The target is a peptidase M15A C-terminal domain-containing protein.

Target sequence: MQLSKHFTLSEMEKSQTATRKGISNKAGSGEIKNLTDLCYEVLEPVRAKFEKPIIITSGYRSPELCEAIGSKSTSQHAKGQAVDFEIAGVSNLQVALWIQNNCNFDQLILEFWKAEDKEPNSGWVHCSYKEGSNRKQVLTYSGGKTYKNGLT

Starting binder: DDASDDHYNFSNPALDREELEEILARLERLVDASRYASYIERIRALIDAGDFRSAIYLLMDMYDAAIKEEPNTAKVRVLRLEYKKFVALLR

In silico complex, binder last:
């Protein structure tokens, strides 16, 4: 199913962990609507800006899958409101900075970001969108138990 | 802290004993095991005890230390690739 010009439902549902553990990972109609909103409000603008394919590493996660990965079953991924992605050859920081300055979003996180000059493109970008309730919250997670405010 | 709706809660981790043992073994082969012996012993003890959540956090700390301390840039690239593979199993 095509959600938008460049994004499919199939790539949003794809999960190595779901396959490995035999967990079904199929979005319902409400989650599909939310994924479609996320595509139009964030992913398509990002795709147009950087003119390179976006690699979706995690989109929809069923409540069962969330628990299996040690996440909460109330995660925005379980609502179809969040996506983890990268762009080959583009810094995750550059992508996150552009989203921060140009998109409406609920939560934007640089996940597993290592701000070292040797290898700047660790981790991935996490972004969520929730119509009518967007916080524009920006965080960095570099491992451990705490998140940092902002893109640092 | 619960700063994020998508914060990883490892109370029910995605990785089992065999997966964690393989991740530790892979990292042991990439570093000077004598230099990181304290990390290795502690991680192994946590895995043996079934405290997989703590083992995951300590594996992250060991990766961070190894990447920071490694002077060879080609080896740093290998460590970063392996770290990315490791954390990708958590989503």
């Amino acid at each position: 199913m095509q959600l938008s010009k460049h994004f499919t439902l199939s790539e949003m549902e794809k999960s190595q962990t779901a396959t490995r553990k035999g967990i079904s990972n199929k979005a319902g109609s409400g989650e599909i609507k939310n994924l479609t909103d996320l595509c139009y409000e964030v992913l398509e603008p990002v795709r147009a800006k950087f003119e390179k394919p976006i690699i979706i590493t995690s989109g929809y996660r069923s409540p069962e899958l969330c628990e299996a990965i040690g996440s909460k079953s109330t995660s925005q991924h379980a609502k179809g409101q969040a996506v983890d992605f990268e762009i080959a050859g583009v810094s995750n920081l550059q992508v996150a900075l552009w989203i921060q300055n140009n998109c409406n979003f609920d939560q934007l996180i640089l996940e597993f970001w290592k701000a070292e000059d040797k290898e700047p493109n660790s981790g991935w970008v996490h972004c969520s969108y929730k119509e009518g309730s967007n916080r524009k919250q920006v965080l960095t997670y570099s491992g451990g138990k705490t998140y940092k405010n902002g893109l640092t | 802290d619960d700063a994020s709706d998508d914060h990883y809660n490892f109370s029910n981790p995605a990785l089992d004993r065999e997966e964690l043992e393989e991740i530790l073994a892979r990292l042991e082969r990439l570093v000077d095991a004598s230099r990181y012996a304290s990390y290795i012993e502690r991680i192994r003890a946590l895995i043996d005890a079934g405290d997989f959540r703590s083992a995951i956090y300590l594996l992250m700390d060991m990766y961070d230390a190894a990447i920071k301390e490694e002077p060879n840039t080609a080896k740093v690239r290998v460590l970063r690739l392996e770290y990315k593979k490791f954390v990708a199993l958590l989503r």

All structures and binding outcomes here are computational predictions, and none has been measured.

## Variant 1

What happens when two binder loop residues change, F to R at position 10 and A to R at position 14?

Result: The modelled interface deteriorates. In the starting design, which remains the parent, A14 rests against target I69 and F10 grazes target I69 and G70. The variant cannot be placed reliably, so it is only an inference that long, charged side chains suit this uncharged patch poorly.

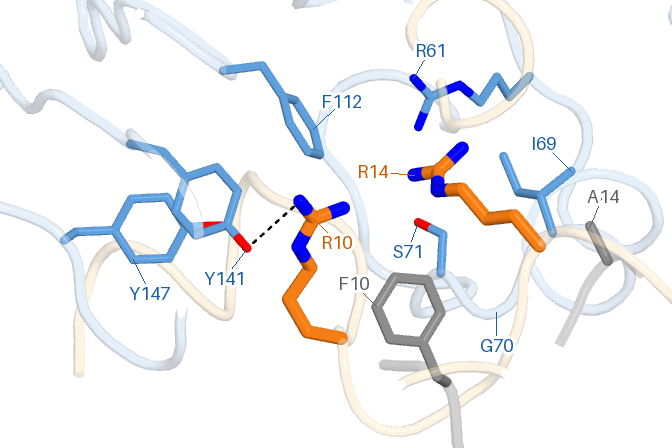
F to R at position 10 and A to R at position 14 near target I69 and G70, with old side chains gray, new ones orange and target residues blue. The close-ups each come from a single predicted structure, whose polar contacts are dashed; the text follows the consensus of the predictions, so the two can differ.

## Variant 2

How does A to N at binder loop position 3 fare?

Result: The modelled interface improves, and N3 is carried forward. Alanine brushes target Q107, Q137 and L139, whereas asparagine brushes target R135. These faint contacts do not explain the gain, though a new salt bridge between binder R77 and target E119 may contribute.

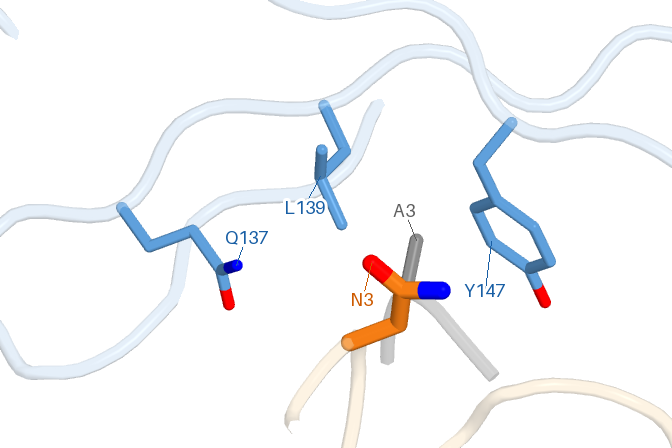
A to N at position 3, with target Q137, L139 and Y147.

## Variant 3

What follows from E to Y at position 19, in the binder's first helix?

Result: The modelled interface deteriorates, so the parent stays. Glutamate forms salt bridges with target R20 and K21, while neutral tyrosine finds no lasting contact. This basic patch appears to favor a negative partner.

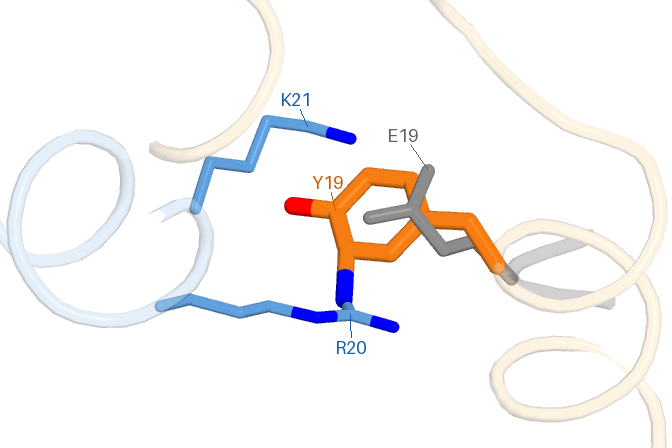
E to Y at position 19, with target R20 and K21.

## Variant 4

In the binder's third helix, what does Y to V at position 57 do?

Result: The parent is kept, because the modelled interface deteriorates. Tyrosine lies against target G144 and K145, but valine makes no stable contact. It is probably too short to reach a loop where glycine leaves the backbone accessible to a flat ring.

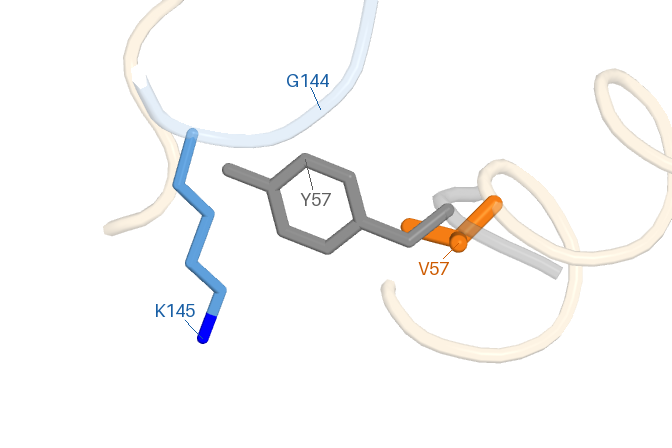
Y to V at position 57, with target G144 and K145.

## Variant 5

What comes of two binder loop substitutions, N to H at position 3 and D to L at position 5?

Result: The modelled interface is essentially unchanged, and neither is kept. Histidine skims target R135 just as asparagine does. Leucine loses the aspartate's backbone hydrogen bond to target Q107, which new hydrogen bonds elsewhere, including one from binder Y8 to target E111, may offset.

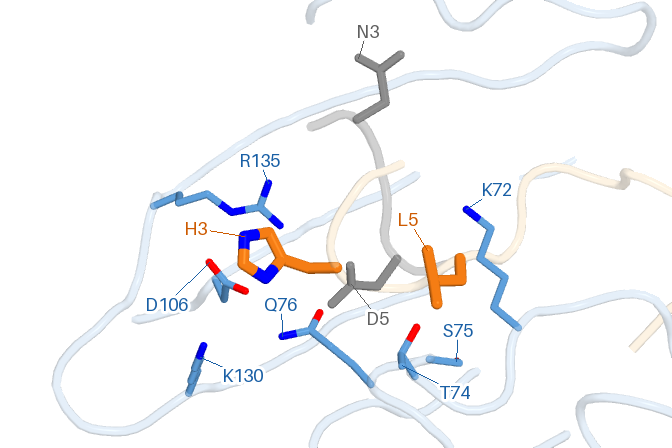
N to H at position 3 and D to L at position 5, with target K72, Q76 and R135.

## Variant 6

What is the effect of D to L at binder loop position 2?

Result: The modelled interface holds level, and the parent stays. Aspartate has no steady partner, while leucine nestles against target L139, Y147, K148 and N149. The added packing may be cancelled by the loss of binder D6's backbone hydrogen bond to target Y147 and binder R77's salt bridge.

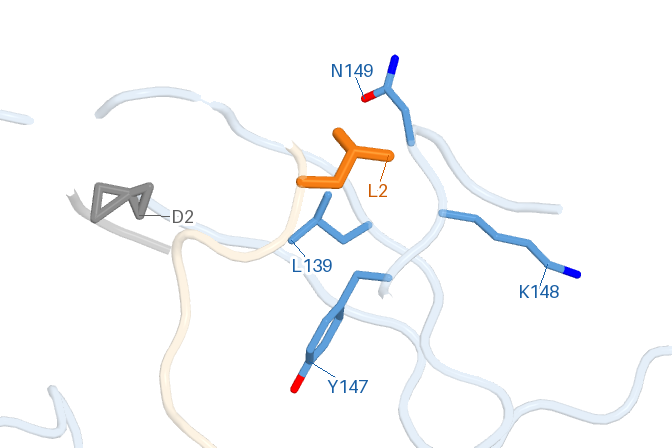
D to L at position 2 near target L139 and Y147, with the old binder laid onto the new pose.

## Variant 7

How does the binder respond to D to Q at position 64, in its third helix, with R to Y at position 91, its last residue?

Result: The modelled interface deteriorates sharply, and both are discarded. In the parent, D64 forms a salt bridge with target K114, while R91 hydrogen bonds to target T57 and leans on target W124. The variant has no dependable pose. Removing the acid's charge, adding a rigid ring at the terminus, or both could be responsible.

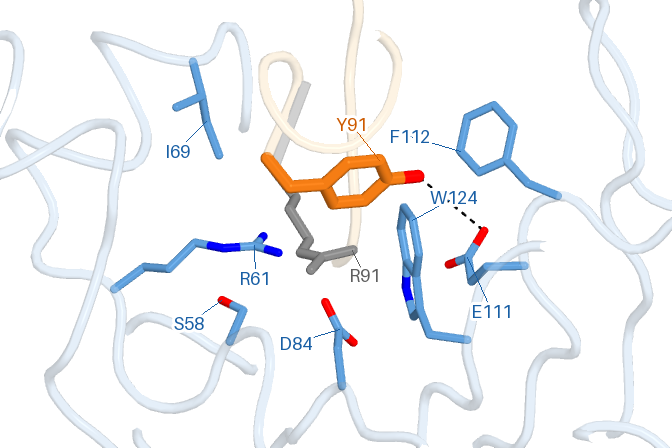
R to Y at position 91, with target S58, R61, D84 and W124.

## Variant 8

What about A to S at binder loop position 14, together with R to Q at position 91?

Result: The modelled interface improves, giving a new parent. Serine retains alanine's contact with target I69 and adds a backbone hydrogen bond to target K21. Glutamine preserves arginine's contacts with target T17, T57 and W124, and adds packing on target S58 and a hydrogen bond to target D84. Neutral polar side chains seem to fit both sites, but their contributions cannot be separated.

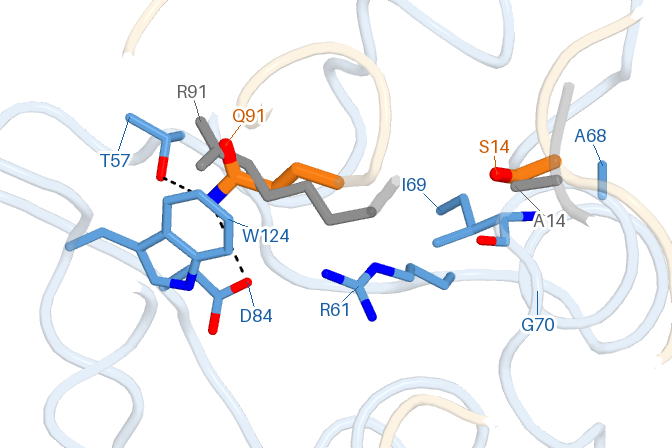
A to S at position 14 and R to Q at position 91, with target T57, I69, D84 and W124.

## Variant 9

What does L to F at position 90, in the binder's fourth helix, bring?

Result: F90 joins the parent, as the modelled interface improves. Both side chains only graze target I69 and F112. Binder V87 gains packing on target W124, while binder Q91 loses its hold on target S58 and D84. The ring may subtly reseat the helix on this hydrophobic surface, but the contacts give no clear explanation.

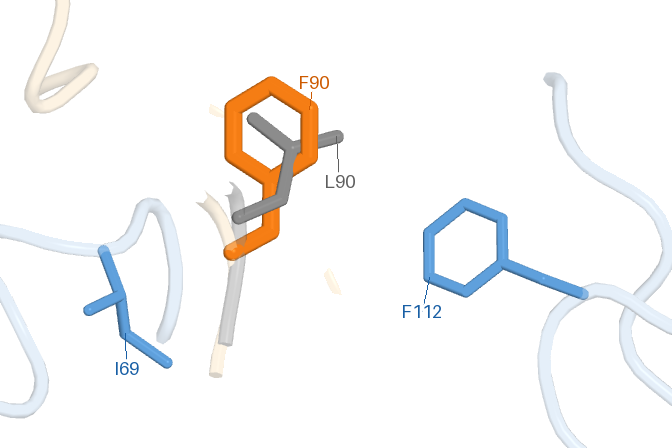
L to F at position 90, with target I69 and F112.

## Variant 10

What happens with D to W at binder loop position 5 and Q to I at position 91?

Result: The modelled interface deteriorates greatly, and the parent stands. Position 5 trades contact with target T74 for target Y147, and binder H7 loses its packing on that tyrosine. Isoleucine still touches target W124 but cannot make glutamine's hydrogen bond to target T57. Either the rearranged loop or the missing polar group could account for the drop.

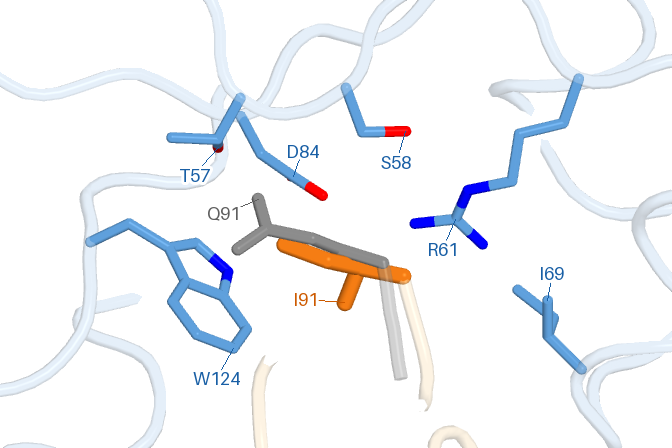
Q to I at position 91, with target T57, S58 and W124.

## Variant 11

In the binder's fourth helix, how do V to A at position 76 and L to R at position 81 fare?

Result: The modelled interface improves, and both are carried forward. Position 76 has no steady target contact before or after. Arginine, unlike leucine, reaches target P120, although binder R80 stops packing against target E119. The longer side chain plausibly helps, but neither substitution is tested alone.

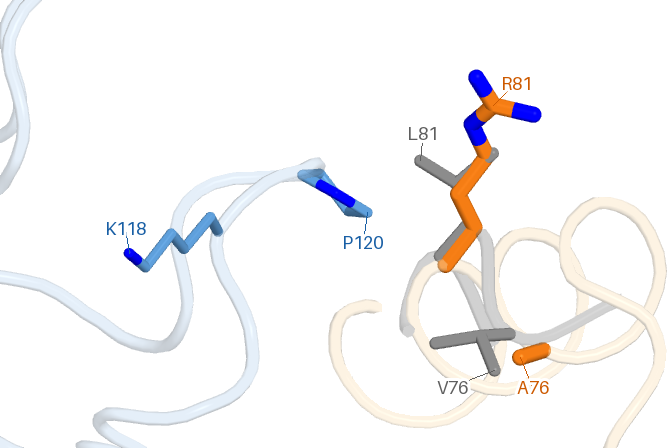
V to A at position 76 and L to R at position 81, with target K118 and P120.

## Variant 12

What follows from V to L at position 87, in the same binder helix?

Result: The modelled interface deteriorates, so valine stays. Both residues sit against target F112 and W124, but binder F10, S14 and M60 lose their packing on target G70, I69 and G143, respectively. The extra carbon may shift the binder enough to loosen other contacts.

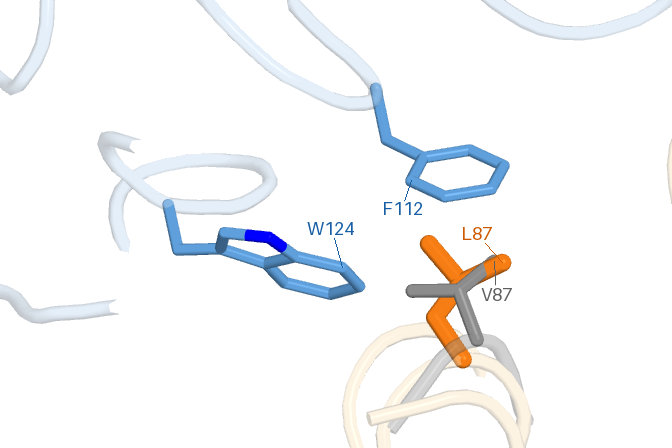
V to L at position 87, with target F112 and W124.

## Variant 13

What if D to L at binder loop position 2 accompanies M to L at position 60, in the third helix?

Result: Neither is kept, as the modelled interface deteriorates severely. Position 2 swaps a faint touch on target T74 for packing on target Y147. Leucine at 60 keeps methionine's contact with target F112 but misses G143, and binder D6 loses contacts with target S75 and Q76. Since the position 2 substitution alone is neutral in an earlier parent, suspicion falls on losing methionine's flexible reach.

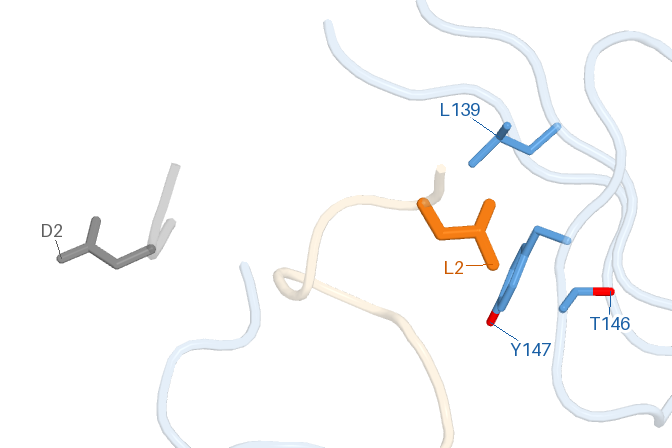
D to L at position 2 near target L139, T146 and Y147, with the old binder laid onto the new pose.

## Variant 14

What is the effect of K to N at position 84, in the binder's fourth helix?

Result: The modelled interface deteriorates, and lysine is retained. Asparagine keeps the hydrogen bonds to the backbone of target N121 and G123 but loses the salt bridge with target E86, suggesting that the positive charge matters.

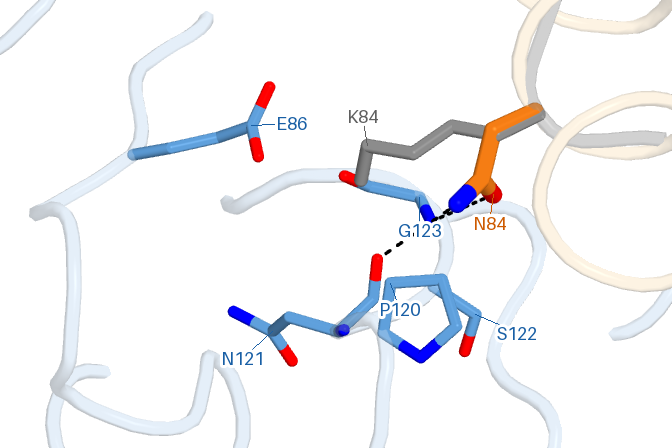
K to N at position 84, with target E86, N121 and G123.

## Variant 15

What comes of Y to F at position 63 and A to R at position 88, in the binder's third and fourth helices?

Result: The modelled interface stays about the same, and the parent is kept. Neither ring at 63 engages the target steadily. At 88, alanine's light touch on target W124 gives way to a salt bridge with target E86. Binder K84 already pairs with that acid, so a second partner may add little.

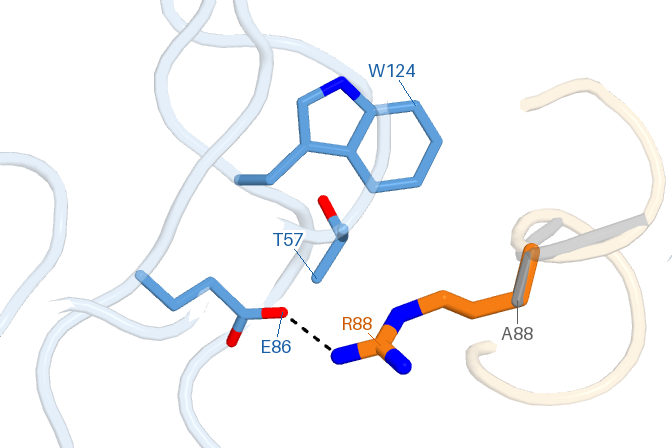
A to R at position 88, with target T57, E86 and W124.

## What the predictions favor

The best design is variant 11, whose modelled interface improves greatly on the start. Its new residues are N3, S14, A76, R81, F90 and Q91.

Final binder: DDNSDDHYNFSNPSLDREELEEILARLERLVDASRYASYIERIRALIDAGDFRSAIYLLMDMYDAAIKEEPNTAKARVLRREYKKFVALFQ

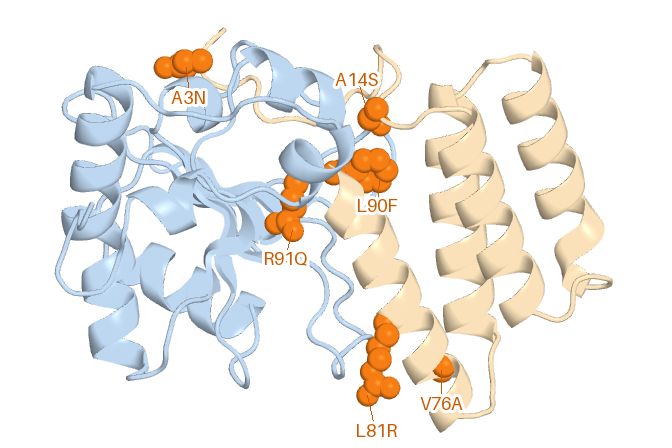
The final complex, with the target pale blue, the binder pale orange and side chains that differ from the start as orange spheres.

The predictions favor complementary charges: an acid at binder position 19 for target R20 and K21, lysine at 84 for target E86, and possibly an acid at 64 for target K114. They also favor carefully sized packing residues: an aromatic ring at 57 against target G144 and K145, and around target F112, valine at 87, phenylalanine at 90 and probably methionine at 60.

Paired substitutions point more tentatively to a small residue at 14, arginine at 81 and a flexible hydrogen bonding side chain at 91. Binder residues 6 to 10 also carry the interface, with polar D6 bonding to target S75 and Q76, the rings of H7 and Y8 providing packing, and the backbone of N9 and F10 pairing with target G70.

The predictions argue against neutralizing 19 or 84, shrinking 57, enlarging 87, or placing arginines at both 10 and 14, and they cast doubt on tyrosine or isoleucine at 91. New contacts, such as those at 2 and 88, do not by themselves ensure stronger predicted binding.